Researcher: The target is an anti-sigma factor antagonist from Carbonactinospora thermoautotrophica: MATVRSRGRGLAVVSVHGELDLSTAPQLRLLLCETIALARRDGPPTVVVDLADVPFADISGLDAVAGVVPAVRACGGRLRVARATPQIRRLLDLVPMPALLPLYDEVEQALEVV

The starting design, a 74-residue minibinder, is our first reference: DEIILILSNFIRFLKRAKFLPPRHLKLSKELLKKIRKELKENGGSEEEEKAFKKAEKMFKRFEKRQKKREKKSQ

Backbone model:
């Protein structure tokens, strides 16, 4: 499950709750695409995926998040990740995702970077 | 530490997956390849080596089963 919070001016935070895996990945991908579409109405979209409540993720879950990056870049926007656990950070280092997922310690840091 | 947890979660991922598309098979192979390289270069603990061997065995078994199912479909 995930919660979306618009911050206006193209900024949105998607807080993911629970495991990010094979079973949850398709819904998260769809939600991210919808969030980008709505956020771009107010400016170039910046979408922050907050993983603080994600205890662990697998390849399918992370691939779904990375797979959205081309679409957001096509809008002139950015996809960023905040508060990933050590396991998720390490997994992203080991697996060659199709797109770079910039990682931040805090949601507010991810929102402030130009 | 993270390596052992990542390998445990990878085994769980394989147990829950019935079929992996080619991209996820490729990513799975790259994950195991990178972990093998790191354990060789930095020296893995006995626990890390054991976890890696288990994950590798499970992945080879998974690939064999998926190839068998693909043959039946053709």
């Amino acid at each position: 499950m995930a919660t979306v919070r618009s911050r206006g001016r193209g900024l949105a935070v998607v807080s993911v709750h629970g495991e990010l895996d094979l079973s949850t990945a398709p819904q998260l991908r769809l939600l991210l695409c919808e969030t980008i579409a709505l956020a771009r109405r107010d400016g170039p979209p910046t979408v922050v995926v907050d993983l603080a409540d994600v205890p662990f993720a697998d390849i399918s879950g992370l691939d779904a998040v990375a797979g959205v990056v081309p679409a957001v870049r096509a809008c002139g926007g950015r996809l960023r990740v905040a508060r990933a656990t050590p396991q998720i950070r390490r997994l992203l280092d080991l697996v060659p995702m199709p797109a770079l997922l910039p990682l931040y310690d805090e949601v507010e840091q991810a929102l402030e970077v130009v | 530490d993270e390596i052992i947890l990542i390998l445990s979660n990878f085994i769980r991922f394989l147990k829950r997956a019935k079929f992996l598309p080619p991209r996820h098979l490729k990513l799975s192979k790259e994950l195991l390849k990178k972990i093998r390289k790191e354990l060789k270069e930095n020296g893995g603990s006995e626990e890390e080596e054991k976890a890696f061997k288990k994950a590798e065995k499970m992945f080879k078994r998974f690939e064999k089963r998926q190839k068998k199912r693909e043959k039946k479909s053709q």

Where do they meet?

Modeller: Two binder helices cover the target's hydrophobic I59, L91, L94 and V95, bordered by its charged E19, D21, D58, D63 and R90. All structures and outcomes here are computer predictions, and real binding may differ.

Researcher: Binder K34, in helix 2, rests against target L94. Does K34V weaken or strengthen the grip?

Modeller: It is predicted to weaken it. Valine still touches L94, so the contacts offer little explanation.

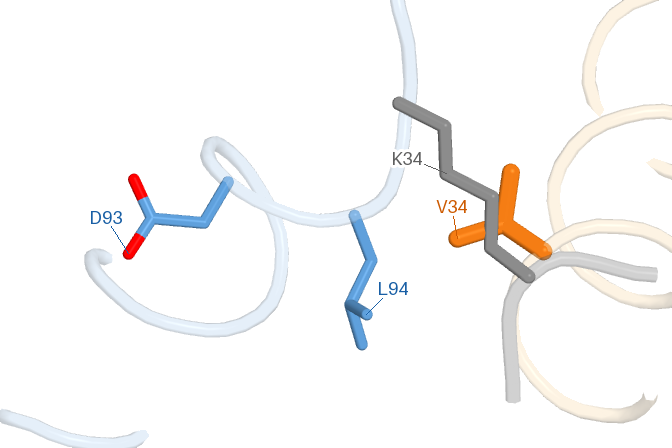
K34V near target D93 and L94, with the old side chain gray, the new one orange and target residues blue. Only one of the repeated predictions is pictured each time, with dashes for its possible hydrogen bonds; the text follows the consensus of the predictions, so the two can differ.

Researcher: In helix 1, E2 touches target P86 and R90, and F13 meets target D58 and I59. After E2V/F13K, is binding more or less avid?

Modeller: Less avid, the prediction suggests. V2 keeps both partners. K13 hydrogen-bonds to target S60 but leaves I59, as does binder F10. Lost hydrophobic cover may be the cost, though either swap could contribute.

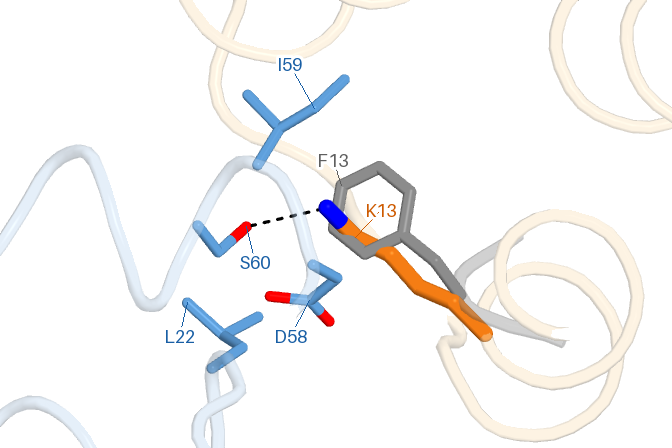
F13K beside target D58, I59 and S60.

Researcher: I35, in helix 2, leans on target L94. True or false: I35W would outperform the reference.

Modeller: False, it is expected to fall far behind. Tryptophan still reaches L94, but binder R12 loses target F56. Perhaps the bulky ring shifts the binder.

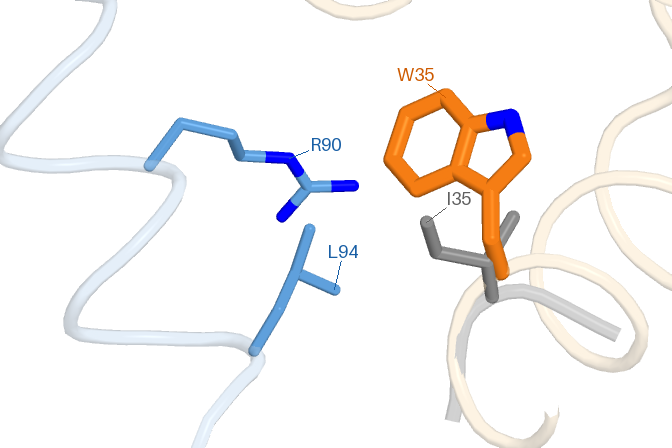
I35W near target R90 and L94.

Researcher: I6 contacts target Q87, R90 and L91, while loop residue A17 grazes target L22. What happens with I6E/A17K?

Modeller: Predicted binding deteriorates sharply. E6 gains a salt bridge to R90 but loses L91, and K17 only brushes target L22 and S60. Charge may suit the hydrophobic patch poorly, but the swaps' effects are entangled.

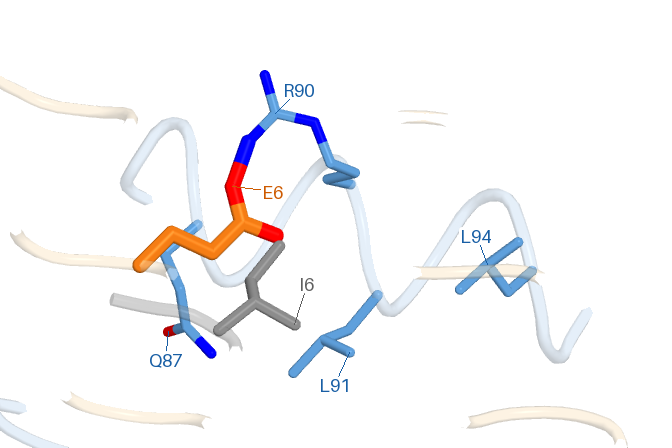
I6E among target Q87, R90, L91 and L94.

Researcher: R23 forms a salt bridge with target D63. What would you expect from I6L/R23Q, which also changes that isoleucine?

Modeller: Weaker predicted binding. L6 loses target Q87, and Q23 holds D63 by a hydrogen bond without the charge pairing. Either loss could matter.

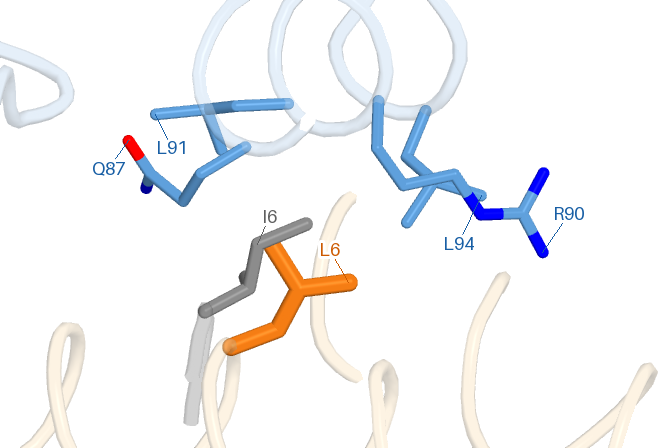
I6L among target Q87, R90, L91 and L94.

Researcher: Does F13H/R23K, changing the ring against target D58 and I59 and the partner of target D63, disrupt association?

Modeller: Yes, computed association suffers. K23 preserves the salt bridge, while H13 touches target D21 and D58. Both it and F10 lose I59, which points tentatively to the histidine.

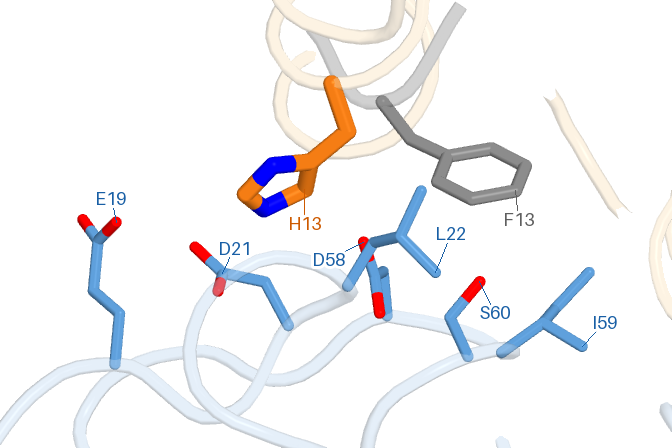
F13H near target D21, D58 and I59.

Researcher: L27, in helix 2, sits against target I59, D63, V95 and P96. Does L27M weaken or strengthen the grip?

Modeller: It strengthens the modelled grip, and becomes the reference. Methionine trades P96 for target M97, and binder H24 gains I59. The longer, flexible chain probably fits this hydrophobic surface better.

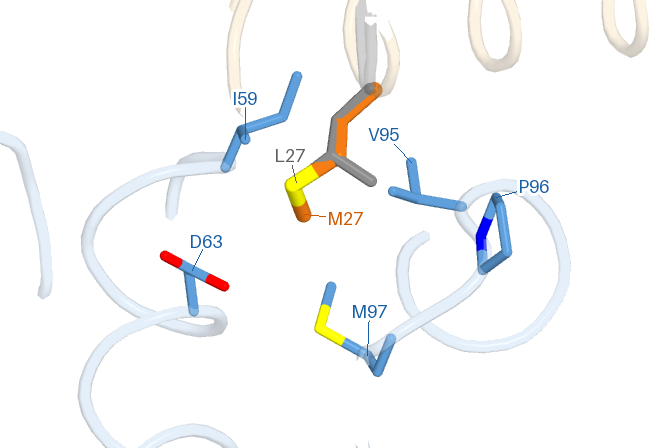
L27M among target I59, D63, V95, P96 and M97.

Researcher: F13 now touches target L22, D58 and I59. With F13H alone, is binding more or less avid?

Modeller: Less avid, by prediction. Histidine hydrogen-bonds to D58 but leaves L22 and I59, and binder F10 and H24 lose I59 too. The polar bond apparently cannot replace that packing.

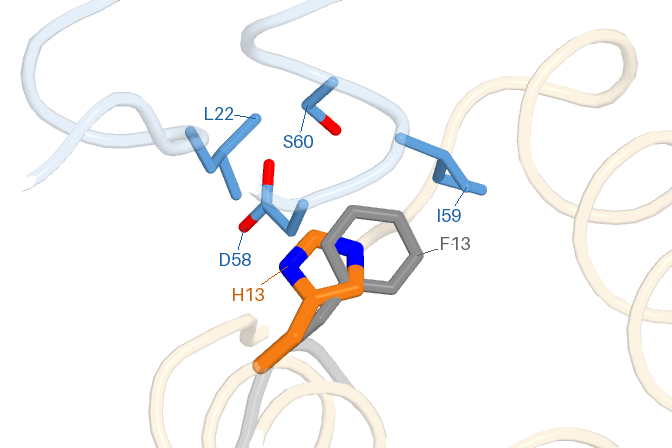
F13H beside target L22, D58, I59 and S60.

Researcher: I6 meets target Q87, R90 and L91, and E38 pairs with that same arginine. True or false: I6V/E38K would outperform the reference.

Modeller: False, it is predicted to underperform. The shorter V6 loses Q87, and K38 brings positive charge close to R90. Poorer packing and repulsion are both plausible causes.

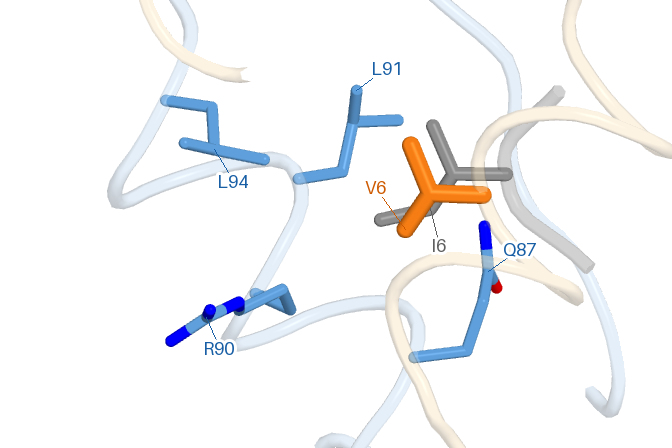
I6V among target Q87, R90, L91 and L94.

Researcher: What happens with A17V, where the loop alanine hardly reaches target L22?

Modeller: Modelled binding deteriorates greatly, although valine now packs against L22. The contacts don't explain it. Possibly the loop tolerates only a small residue, which would also fit the A17K pairing.

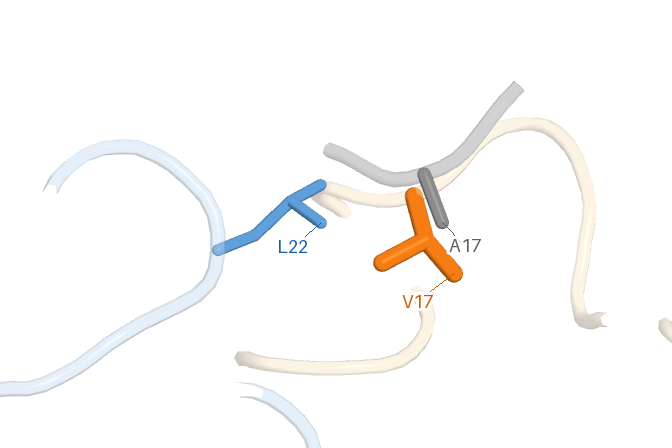
A17V next to target L22.

Researcher: N9, in helix 1, touches target F56, and F13 covers target L22, D58 and I59. What would you expect from N9A/F13M?

Modeller: Stronger predicted binding, so both swaps join the reference. A9 keeps F56 and adds D58, M13 touches L22 and D58, and binder K34 gains a hydrogen bond to target L94's backbone. Smaller nonpolar residues may let the helix settle better. M13 also loses I59, so that contact alone cannot explain the position 13 results.

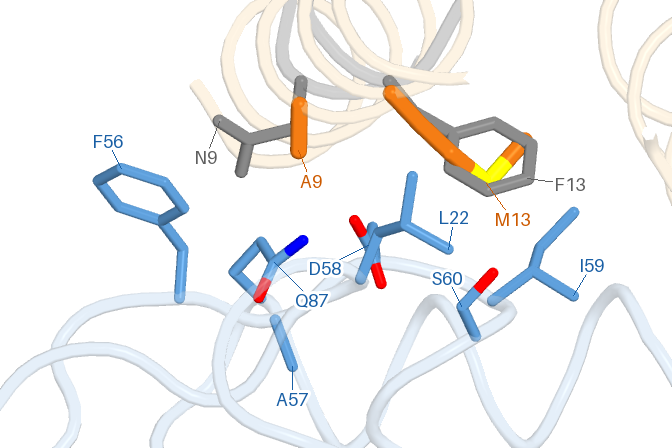
N9A/F13M near target L22, F56, D58 and I59.

Researcher: L31, in helix 2, contacts target I59, L91, L94 and V95. Does L31D disrupt association?

Modeller: Yes, severely in the prediction, which no longer places the binder with confidence. Burying a carboxylate among four hydrophobic side chains would probably cost too much.

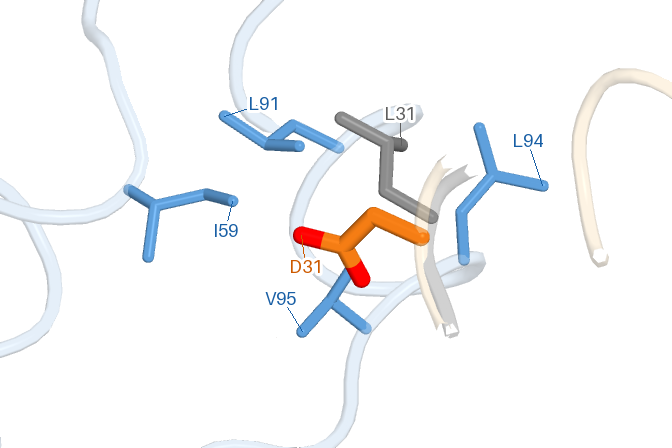
L31D, laid onto the earlier design's pose, among target I59, L91, L94 and V95.

Researcher: F10 rests on target I59. R16 forms salt bridges with target E19 and D21 and hydrogen-bonds to target S23. Does F10W/R16I weaken or strengthen the grip?

Modeller: It weakens the predicted grip drastically. The binder shifts, taking W10 to target P96 and I16 to target V69, P70 and L100. Losing the arginine may release an anchor, though tryptophan could contribute.

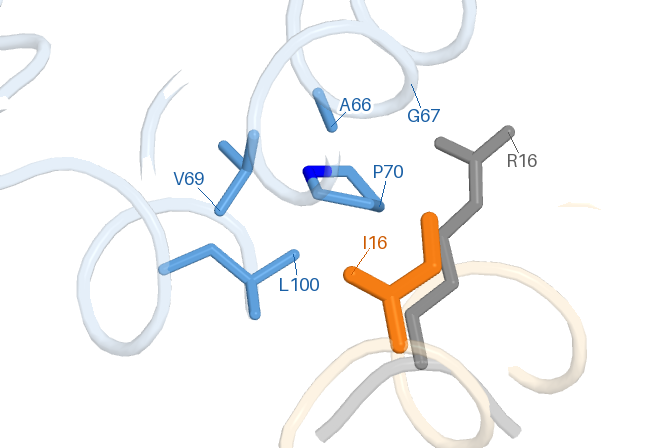
R16I near target V69, P70 and L100, with the old binder laid onto the new pose.

Researcher: H24 touches target S60 and hydrogen-bonds to target D63. After F10W/H24V, again changing the ring on target I59, is binding more or less avid?

Modeller: Less avid, as computed. W10 stays on I59 here, while V24 only skims I59, S60 and D63. Valine's inability to make that hydrogen bond is a likely cost, but neither swap is isolated.

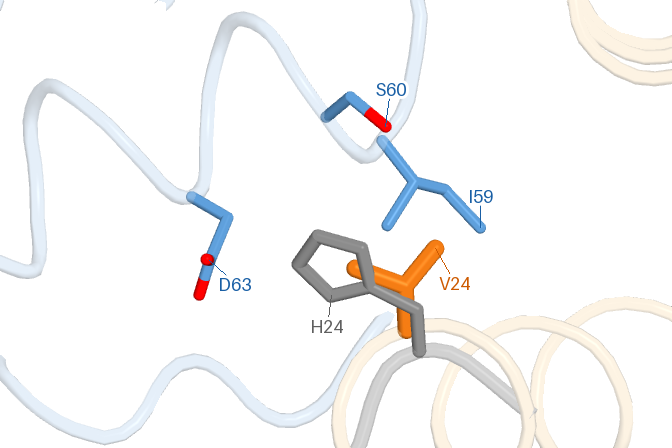
H24V near target I59, S60 and D63.

Researcher: E38 makes a salt bridge with target R90. True or false: E38P would outperform the reference.

Modeller: False, they are predicted to roughly tie, and the reference stays. Proline makes no lasting target contact, so this salt bridge seems dispensable.

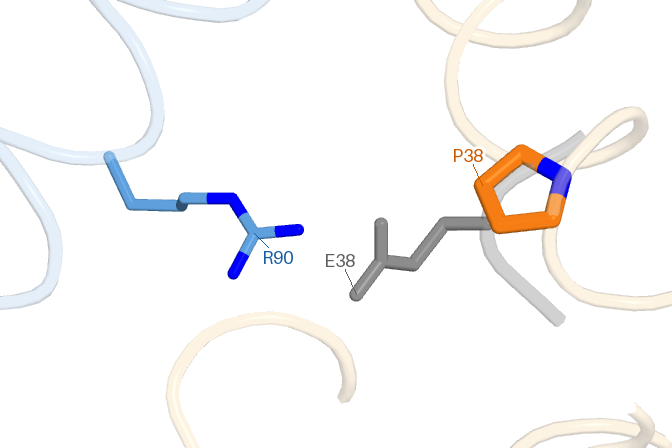
E38P near target R90.

Researcher: H24 contacts target S60 and D63, while K34 packs against target L94 and bonds to its backbone. What happens with H24Q/K34N?

Modeller: Predicted binding improves, and both swaps are kept. Q24 hydrogen-bonds to S60 as well as D63 and touches target I59. N34 retains the backbone bond, which valine's side chain could not make. The amides probably suit these polar partners, though the credit cannot be divided.

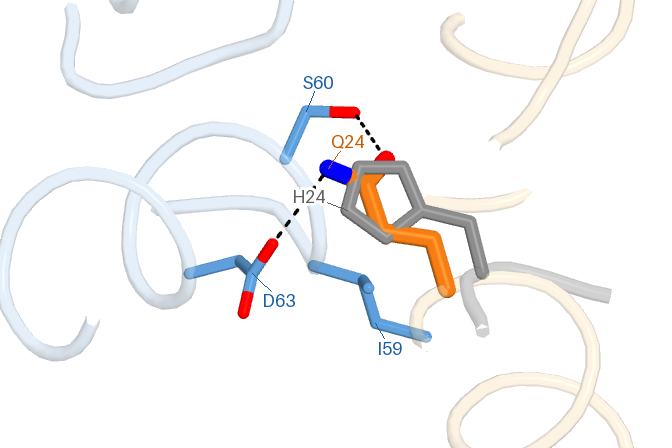
H24Q beside target I59, S60 and D63.

Researcher: Which design is best overall?

Modeller: That last variant, carrying N9A/F13M/H24Q/L27M/K34N. It has a confidently modelled interface and is predicted to bind far better than the start: DEIILILSAFIRMLKRAKFLPPRQLKMSKELLKNIRKELKENGGSEEEEKAFKKAEKMFKRFEKRQKKREKKSQ

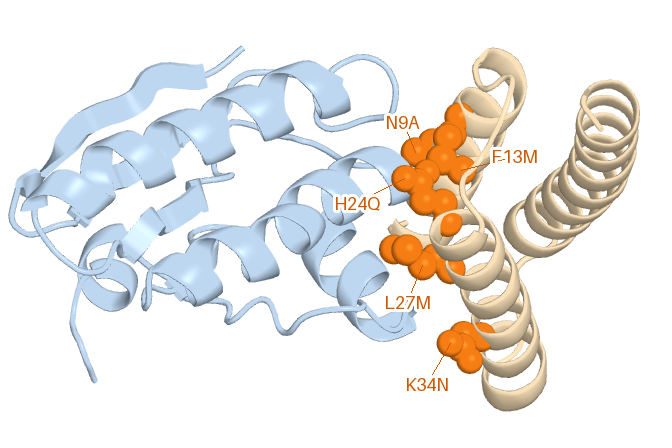
The whole final complex, with the target pale blue, the binder pale orange and side chains that differ from the start as orange spheres.

Researcher: What does this target want from a binder?

Modeller: The predictions favor a hydrophobic center, with binder L31 and M27 against the target's patch around I59 and V95, flanked by I6, F10 and I35. Along helix 1, they favor alanine at 9 together with methionine at 13.

Around the rim, they favor polar partners: binder R12 and R16 facing target D21, R23 and Q24 at target D63, and a hydrogen-bond donor at 34 for target L94's backbone. Binder E38 appears optional.

They disfavor charge at binder position 31, tryptophan at 35, histidine at 13 and valine at 17 or 34. Replacing I6, F10 or R16 also looks risky, though that evidence comes only from paired swaps.